The target is a KOW domain-containing protein from Pleistophoridae.

Target sequence: MEEKKTIFKKNMLVILTRGRQASRKAIVLDVLSDERLLVTGFTNRRRNKNLSTKSATMFIKRMNPMHVLATEYIANVDARVEDVEKVFADMKYKRDTLKTIEQVIEKRAEDRNVQWMRKRLVMD

Starting minibinder sequence: DKIKELKELAKKDLDKLIDKYQEVFQESFQKSGQKKLFEEIKEKLKEAFKNKDSKRLRVWLNTFEALIQLDQ

A model of the two together, with the target as the first chain:
């Protein structure tokens, strides 16, 4: 872990170590031009069993690489965010973007590395 | 169970916490090339405990658990 900025790439599984989502599992969506990481993951495990209501449990954040732990595992989710700045400026766009990302992740639900993102922690 | 014990030890006794942490690592990472991450997290646990920073302790224990799940 000599240079965290150079080891991060799209589709890498990571763990956040600072901020509101500290200790949360995430995946790198993109390495931004300012070297921050665009990451997405789950904030609430799917505790709601009501199938008619989707639990909105995902987050999307820009993270300083110094606050992100690389796992060196890859999950080929290949989700794209077309307008990163709009995600953080427009709540509807953010919500729609997260819905699209969740659908892409669900298409790969059989992938062991994708399943890891959903596994609960003890006392989480 | 072992992770619950780690989290309870984190409230009480650093030496026992570190001993248990080492035991769990050895049992969980037989083929892992993650020794450097294990040592880094161990030092973070010590630092957080000495600073009485229960939130940082929880963050690093959760991080360790997530890494164990990934290697399974």
């Amino acid at each position: 872990m000599e240079e965290k900025k150079t080891i991060f790439k799209k589709n890498m599984l990571v763990i956040l170590t600072r901020g509101r989502q500290a200790s949360r599992k995430a995946i790198v969506l993109d390495v931004l031009s300012d070297e921050r990481l665009l990451v997405t993951g789950f904030t609430n495990r799917r505790r709601n069993k009501n199938l008619s209501t989707k639990s909105a449990t995902m987050f999307i954040k820009r993270m300083n690489p110094m606050h992100v732990l690389a796992t060196e595992y890859i999950a080929n989710v290949d989700a794209r965010v077309e307008d990163v700045e709009k995600v953080f400026a427009d709540m509807k766009y953010k919500r729609d973007t997260l819905k699209t990302i969740e659908q892409v992740i669900e298409k790969r639900a059989e992938d062991r590395n994708v399943q890891w993102m959903r596994k609960r922690l003890v006392m989480d | 169970d072992k992770i619950k014990e780690l989290k309870e030890l984190a409230k009480k006794d650093l030496d026992k916490l570190i001993d248990k942490y080492q035991e769990v690592f050895q049992e969980s990472f037989q083929k892992s090339g993650q020794k450097k991450l294990f040592e880094e997290i161990k030092e973070k646990l010590k630092e957080a405990f000495k600073n009485k920073d229960s939130k940082r302790l929880r963050v690093w224990l959760n991080t360790f658990e997530a890494l164990i799940q990934l290697d399974q």

All structures and outcomes described here are computed predictions, not laboratory measurements.

## Candidate 1: position 63

Binder Thr63 rests against target Ile15. What follows from changing threonine 63 to isoleucine?

Result: The modelled interface improves, and this becomes the reference. Ile63 keeps target Ile15 and adds Thr17 and Ser23, probably because its larger, nonpolar side chain fills the space better.

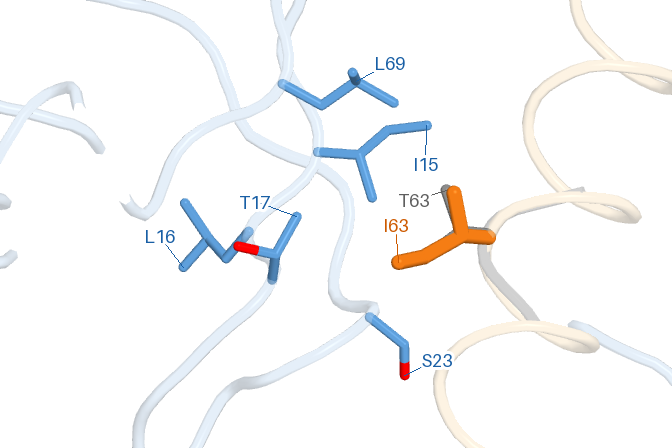
Threonine 63 to isoleucine, with the old side chain gray, the new one orange, and target residues including Ile15, Thr17 and Ser23 blue. Only one of the repeated predictions is pictured each time, with dashes for its possible hydrogen bonds; only those that persist from model to model count as bonds in the text.

## Candidate 2: position 59

Binder Val59 touches target Ala22. How does changing valine 59 to tyrosine fare?

Result: It comes out far behind in the prediction, and the reference stands. The binder cannot be placed reliably, perhaps because the ring is too bulky here.

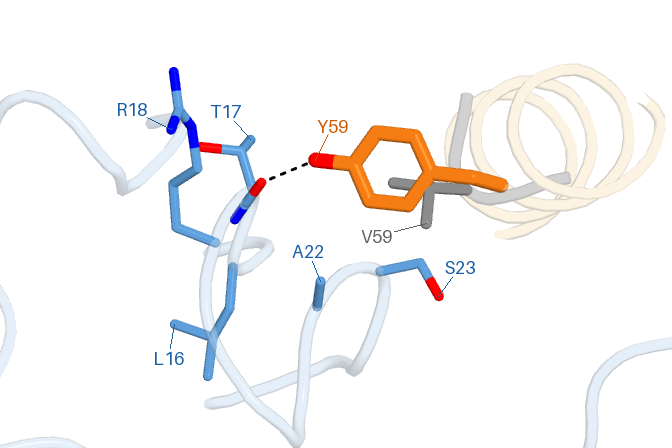
Valine 59 to tyrosine, near target Thr17, Ala22 and Ser23.

## Candidate 3: position 70

Binder Leu70 lies against target Thr71, Tyr73 and Trp116. What about leucine 70 to tyrosine?

Result: This is a poorer predicted binder, so leucine stays. Tyr70 hydrogen-bonds to target Asn113 and, through its backbone, Arg112, but leaves Thr71. Binder Asn62 and Asp71 lose their hydrogen bonds, suggesting that the ring unsettles the helix's fit.

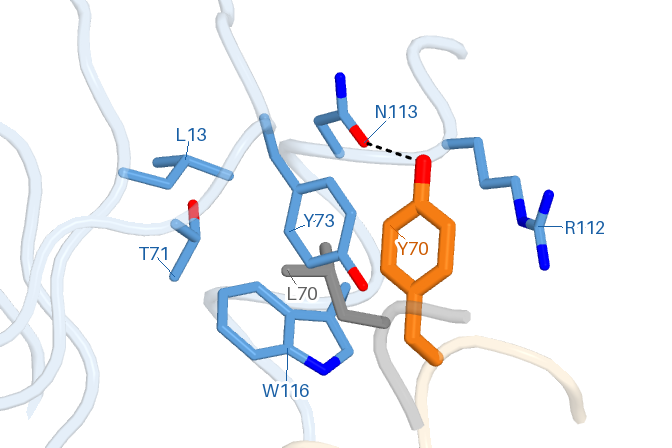
Leucine 70 to tyrosine, near target Tyr73, Arg112, Asn113 and Trp116.

## Candidate 4: positions 7 and 65

Binder Lys7 and Glu65 hydrogen-bond to the backbone of target Val122, and Glu65 also leans on target Leu121 and Val122. What if lysine 7 to glutamine accompanies glutamate 65 to proline?

Result: The pair is predicted to destabilize the complex greatly and is dropped. No dependable binding arrangement emerges. Proline may disrupt the binder's fourth helix, though neither edit is tested alone.

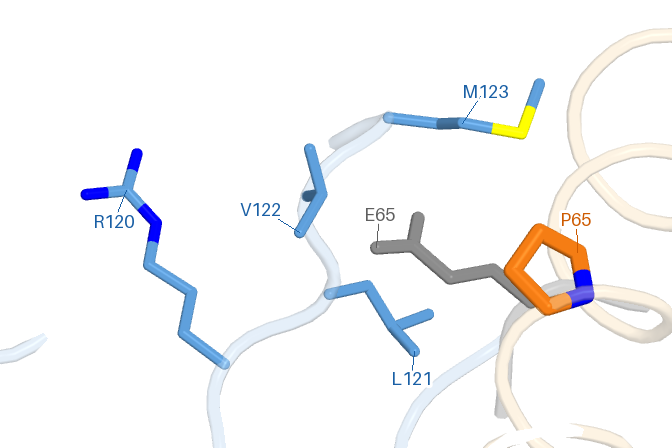
Glutamate 65 to proline, near target Leu121 and Val122.

## Candidate 5: position 71

Binder Asp71 hydrogen-bonds to target Tyr73. What does aspartate 71 to alanine do?

Result: The prediction is essentially unchanged, and the reference stays. Alanine only grazes target Tyr73, so aspartate's bond apparently contributes little.

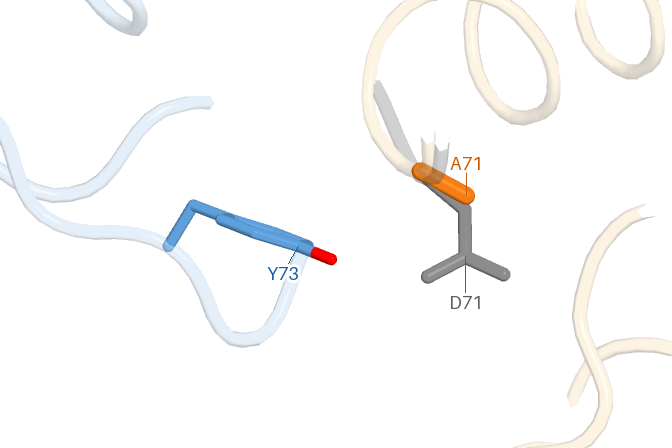
Aspartate 71 to alanine, beside target Tyr73.

## Candidate 6: positions 7 and 18

Binder Lys7 bonds to the backbone of target Val122, while binder Ile18 has no lasting target contact. How do lysine 7 to valine and isoleucine 18 to leucine fare together?

Result: They come out ahead in the prediction, and both join Ile63 in the reference. Binder Val7 and Arg58 now touch target Met123, and binder Leu67 reaches target Leu69. Nonpolar packing against methionine may outweigh the lost bond, but Leu18, still without steady target contact, could help indirectly.

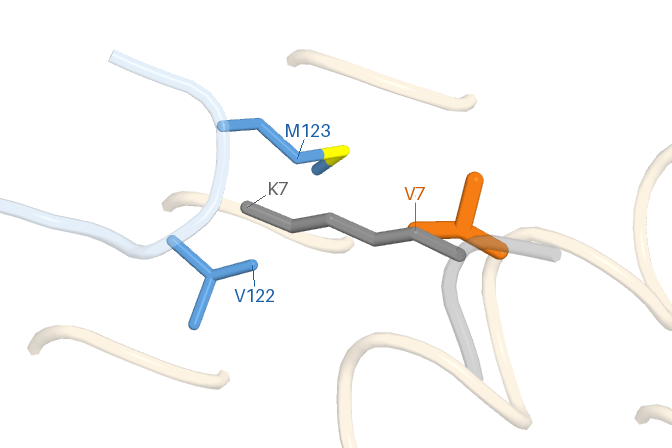
Lysine 7 to valine, near target Val122 and Met123.

## Candidate 7: positions 63 and 69

Binder Ile63 contacts target Ile15, Thr17 and Ser23. Binder Gln69 touches target Lys119 and hydrogen-bonds to Lys25 and the Arg120 backbone. What about isoleucine 63 to leucine with glutamine 69 to leucine?

Result: The modelled interface deteriorates sharply, and neither edit is kept. The binder shifts, with Leu63 retaining only target Ile15 and its Leu69 just brushing target Arg112. Altered branching, lost hydrogen bonds or both could be responsible.

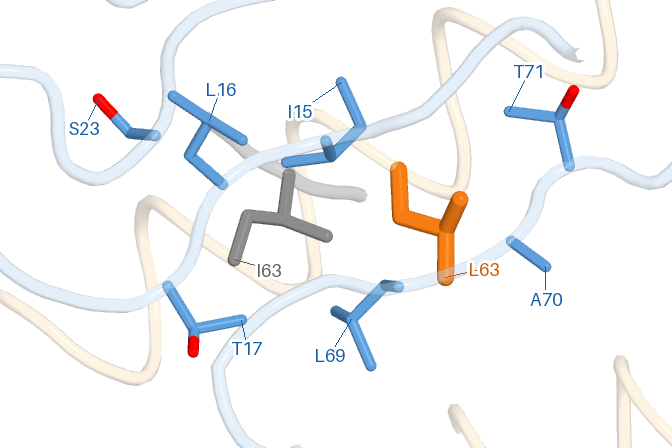
Isoleucine 63 to leucine, near target Ile15, Thr17 and Ser23.

## Candidate 8: position 65

Binder Glu65 lies along target Leu121 and Val122, bonding to the latter's backbone. What does glutamate 65 to phenylalanine bring?

Result: It gives a poorer predicted binder and is set aside. The ring meets target Val122 and Met123 but cannot hydrogen-bond. Binder Asn62 trades its bond with target Ser23 for one with the Val122 backbone, apparently without making up the loss.

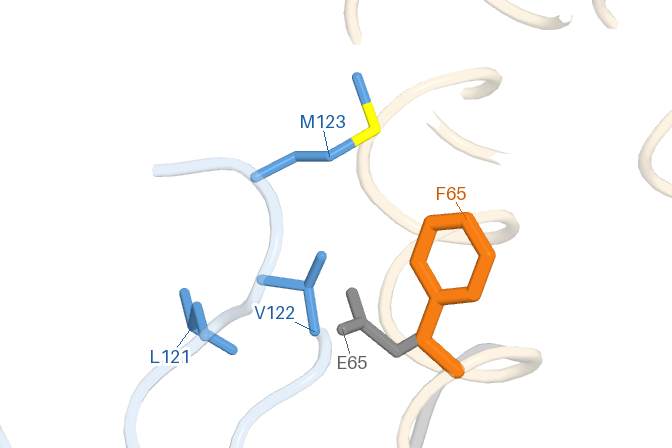
Glutamate 65 to phenylalanine, near target Leu121, Val122 and Met123.

## Candidate 9: position 67

Binder Leu67 nestles against target Ile15 and Leu69. How does leucine 67 to asparagine compare?

Result: It falls far behind in the prediction, so leucine remains. Asn67 scarcely reaches either partner, and a polar amide probably suits this greasy patch badly. New contacts elsewhere, including a salt bridge from binder Lys31 to target Glu72, do not compensate.

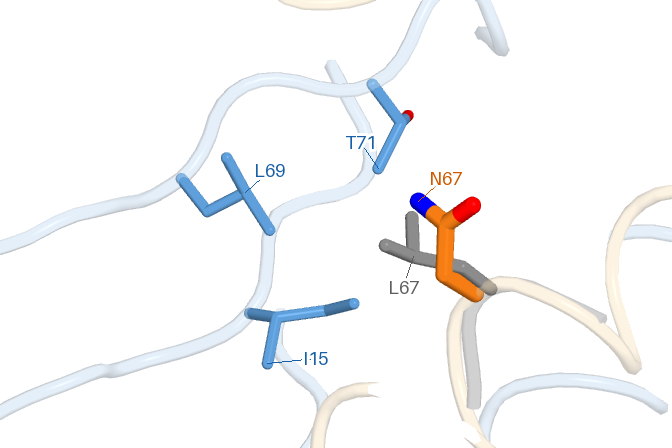
Leucine 67 to asparagine, near target Ile15 and Leu69.

## Candidate 10: position 69

Binder Gln69 bridges target Lys25 and the Arg120 backbone while touching Lys119. What happens with glutamine 69 to threonine?

Result: The edit is predicted to destabilize the complex strongly and is discarded. Thr69 exchanges those contacts for a hydrogen bond to target Trp116. It is polar, but likely too short to reach glutamine's partners.

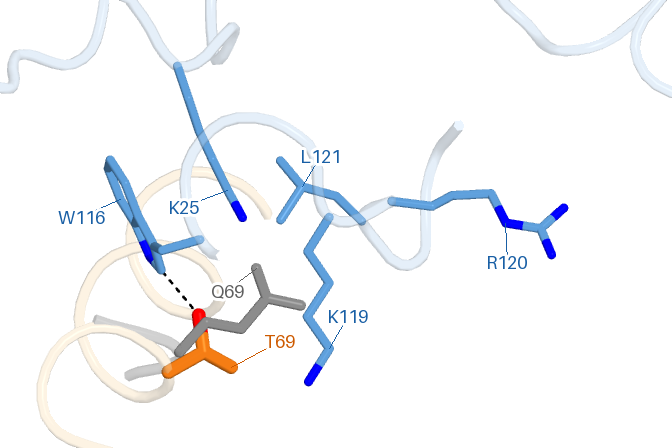
Glutamine 69 to threonine, near target Lys25, Trp116 and Arg120.

## Candidate 11: position 56

Binder Arg56 bonds to the backbone of target Thr17 and lies against target Arg18, another positive residue. What about arginine 56 to glutamine?

Result: The two designs are about level in the prediction, and the reference holds. Gln56 makes no persistent target contact, so relief from repulsion may offset the lost interactions.

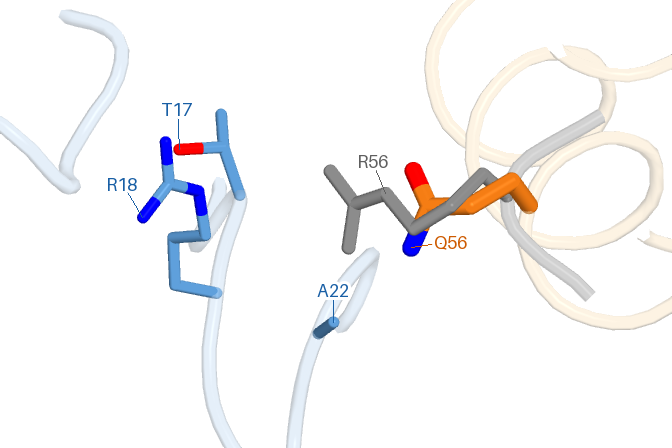
Arginine 56 to glutamine, near target Thr17 and Arg18.

## Candidate 12: position 66

Binder Ala66 sits against target Ile15 and Lys25, its backbone bonding to target Trp116. How does alanine 66 to threonine fare?

Result: This is a much poorer predicted binder, so alanine stays. Thr66 adds packing against target Trp116 and Leu121, but binder Val7 and Arg58 lose target Met123. The branched side chain may wedge a tight junction apart.

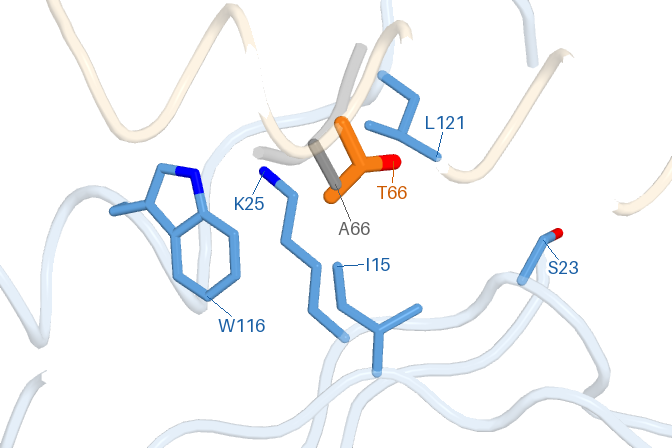
Alanine 66 to threonine, among target Ile15, Lys25, Trp116 and Leu121.

## Candidate 13: positions 20 and 56

Binder Lys20 has no regular target partner, while Arg56 meets target Thr17 and Arg18. What comes of lysine 20 to leucine with arginine 56 to glutamate?

Result: The modelled interface deteriorates, and both edits are dropped. Neither new residue holds a target contact, although glutamate's charge complements target Arg18. The contacts do not reveal which edit is responsible.

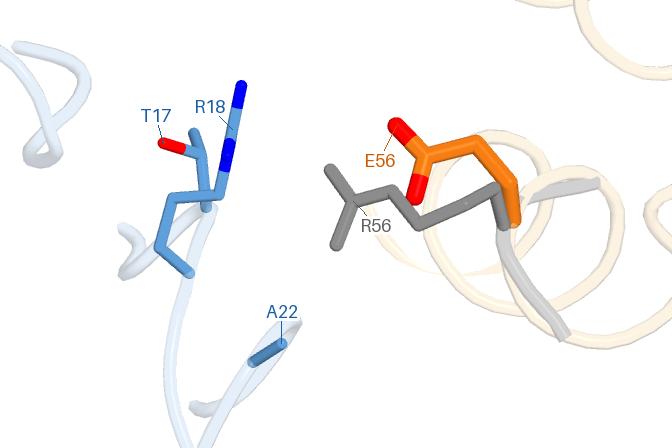
Arginine 56 to glutamate, near target Thr17 and Arg18.

## Candidate 14: position 3

Ile3, in the binder's first helix, touches target Val122. What does isoleucine 3 to leucine do?

Result: It comes out behind in the prediction and is not kept. Leu3 moves to target Met123, and binder Asn62 loses target Ser23, suggesting that side-chain shape here affects how the binder sits.

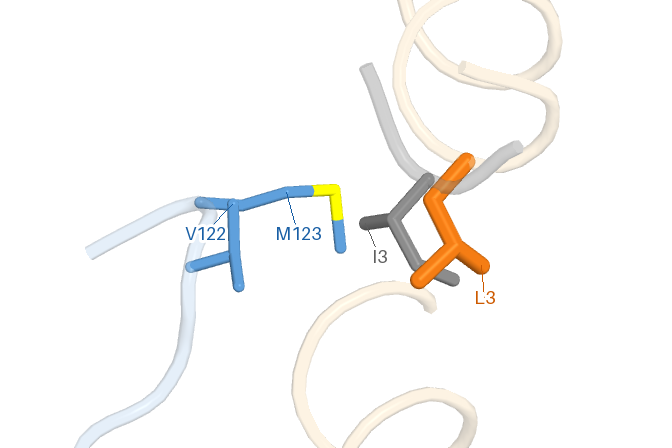
Isoleucine 3 to leucine, near target Val122 and Met123.

## Candidate 15: position 65

Binder Glu65 contacts target Leu121 and Val122, with a hydrogen bond to the Val122 backbone. What about glutamate 65 to valine?

Result: A large destabilization of the complex is predicted, so glutamate remains. Val65 has no sustained target contact. It probably lacks both the reach and the hydrogen-bond acceptor that this site favors.

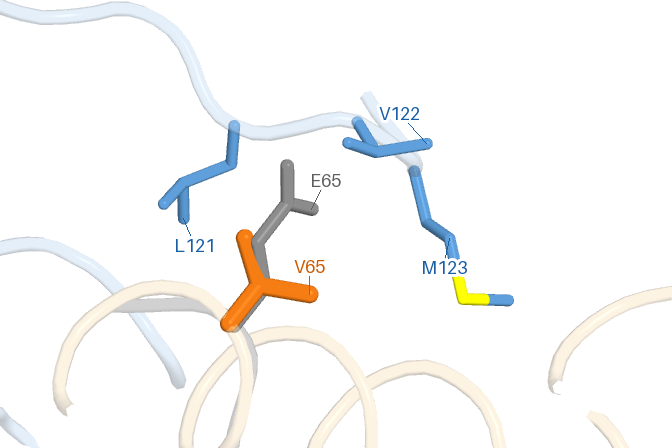
Glutamate 65 to valine, near target Leu121 and Val122.

## Candidate 16: position 59

Binder Val59 rests on target Ala22. How does valine 59 to isoleucine compare?

Result: Predicted binding is about the same, and valine stays. Ile59 keeps target Ala22, although binder Asn62 loses its bond to target Ser23. The site seems to tolerate one extra carbon without rewarding it.

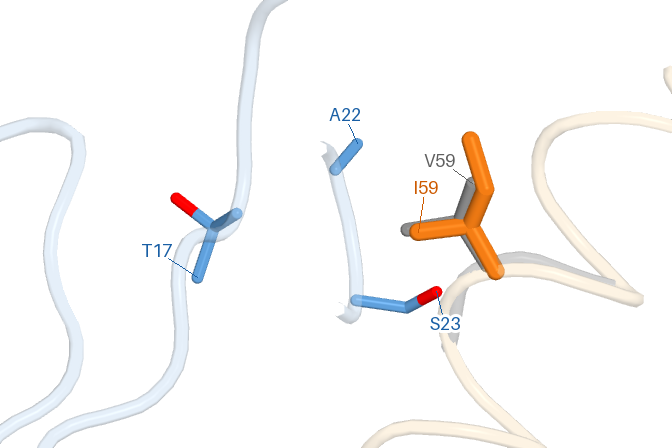
Valine 59 to isoleucine, near target Ala22 and Ser23.

## Candidate 17: positions 62 and 63

Binder Asn62 bonds to target Ser23 and touches Leu121, while binder Ile63 covers target Ile15, Thr17 and Ser23. What follows from asparagine 62 to tyrosine with isoleucine 63 to phenylalanine?

Result: The pair makes a far poorer predicted binder, with no trustworthy placement, and is dropped. Two adjacent rings may overcrowd the interface, though their effects cannot be separated.

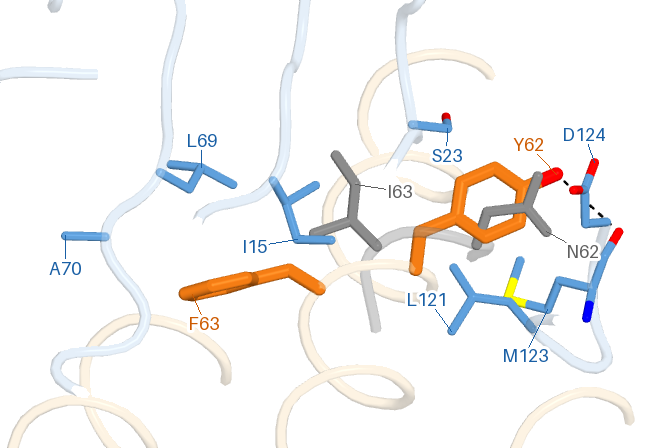
Asparagine 62 to tyrosine and isoleucine 63 to phenylalanine, near target Ile15, Ser23 and Leu121.

## Candidate 18: position 71

Binder Asp71 hydrogen-bonds to target Tyr73. What does aspartate 71 to glutamate do?

Result: The edit is predicted to stabilize the complex and enters the reference. Glu71 bonds to the same tyrosine, so the contacts alone do not explain the gain. Extra reach or glutamate's greater preference for helices may contribute.

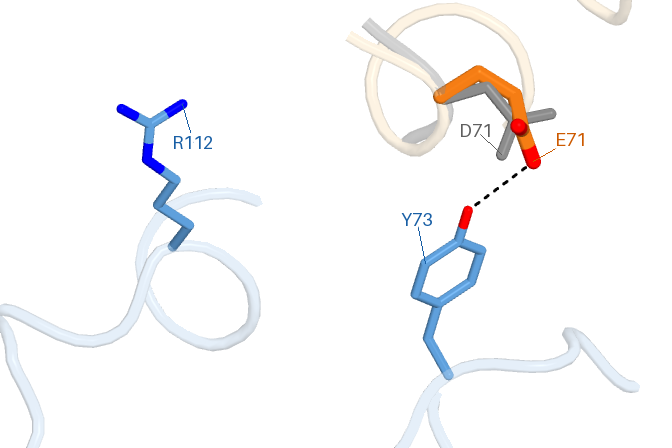
Aspartate 71 to glutamate, beside target Tyr73.

## What the predictions favor

Candidate 18 is the best design overall, far ahead of the start in the prediction and with a confidently modelled interface. It carries lysine 7 to valine, isoleucine 18 to leucine, threonine 63 to isoleucine and aspartate 71 to glutamate.

Final sequence: DKIKELVELAKKDLDKLLDKYQEVFQESFQKSGQKKLFEEIKEKLKEAFKNKDSKRLRVWLNIFEALIQLEQ

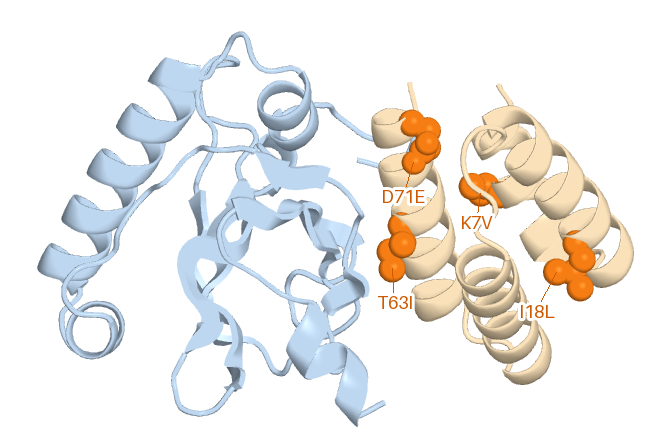
The final complex, with the target pale blue, the binder pale orange and side chains that differ from the start as orange spheres.

The binder's fourth helix carries most of the interface. The predictions favor aliphatic side chains along it: Ile63 and Leu67 around target Ile15, Leu70 against target Tyr73 and Trp116, a small alanine at 66, and valine or isoleucine at 59.

Beside these, they favor long polar side chains, with Glu65 reaching the target's Val122 backbone, Gln69 bridging target Lys25 and Arg120, and Glu71 meeting target Tyr73. In the first helix, Ile3 and Val7 supply nonpolar contact with target Val122 and Met123, although Val7 is tested only alongside Leu18. Binder position 56 accepts arginine or glutamine.

The predictions argue against aromatic rings at binder positions 59, 65 and 70, or at 62 and 63 together. They also disfavor added bulk at 66, a polar residue at 67, and shorter side chains that give up the hydrogen bonds of Glu65 or Gln69.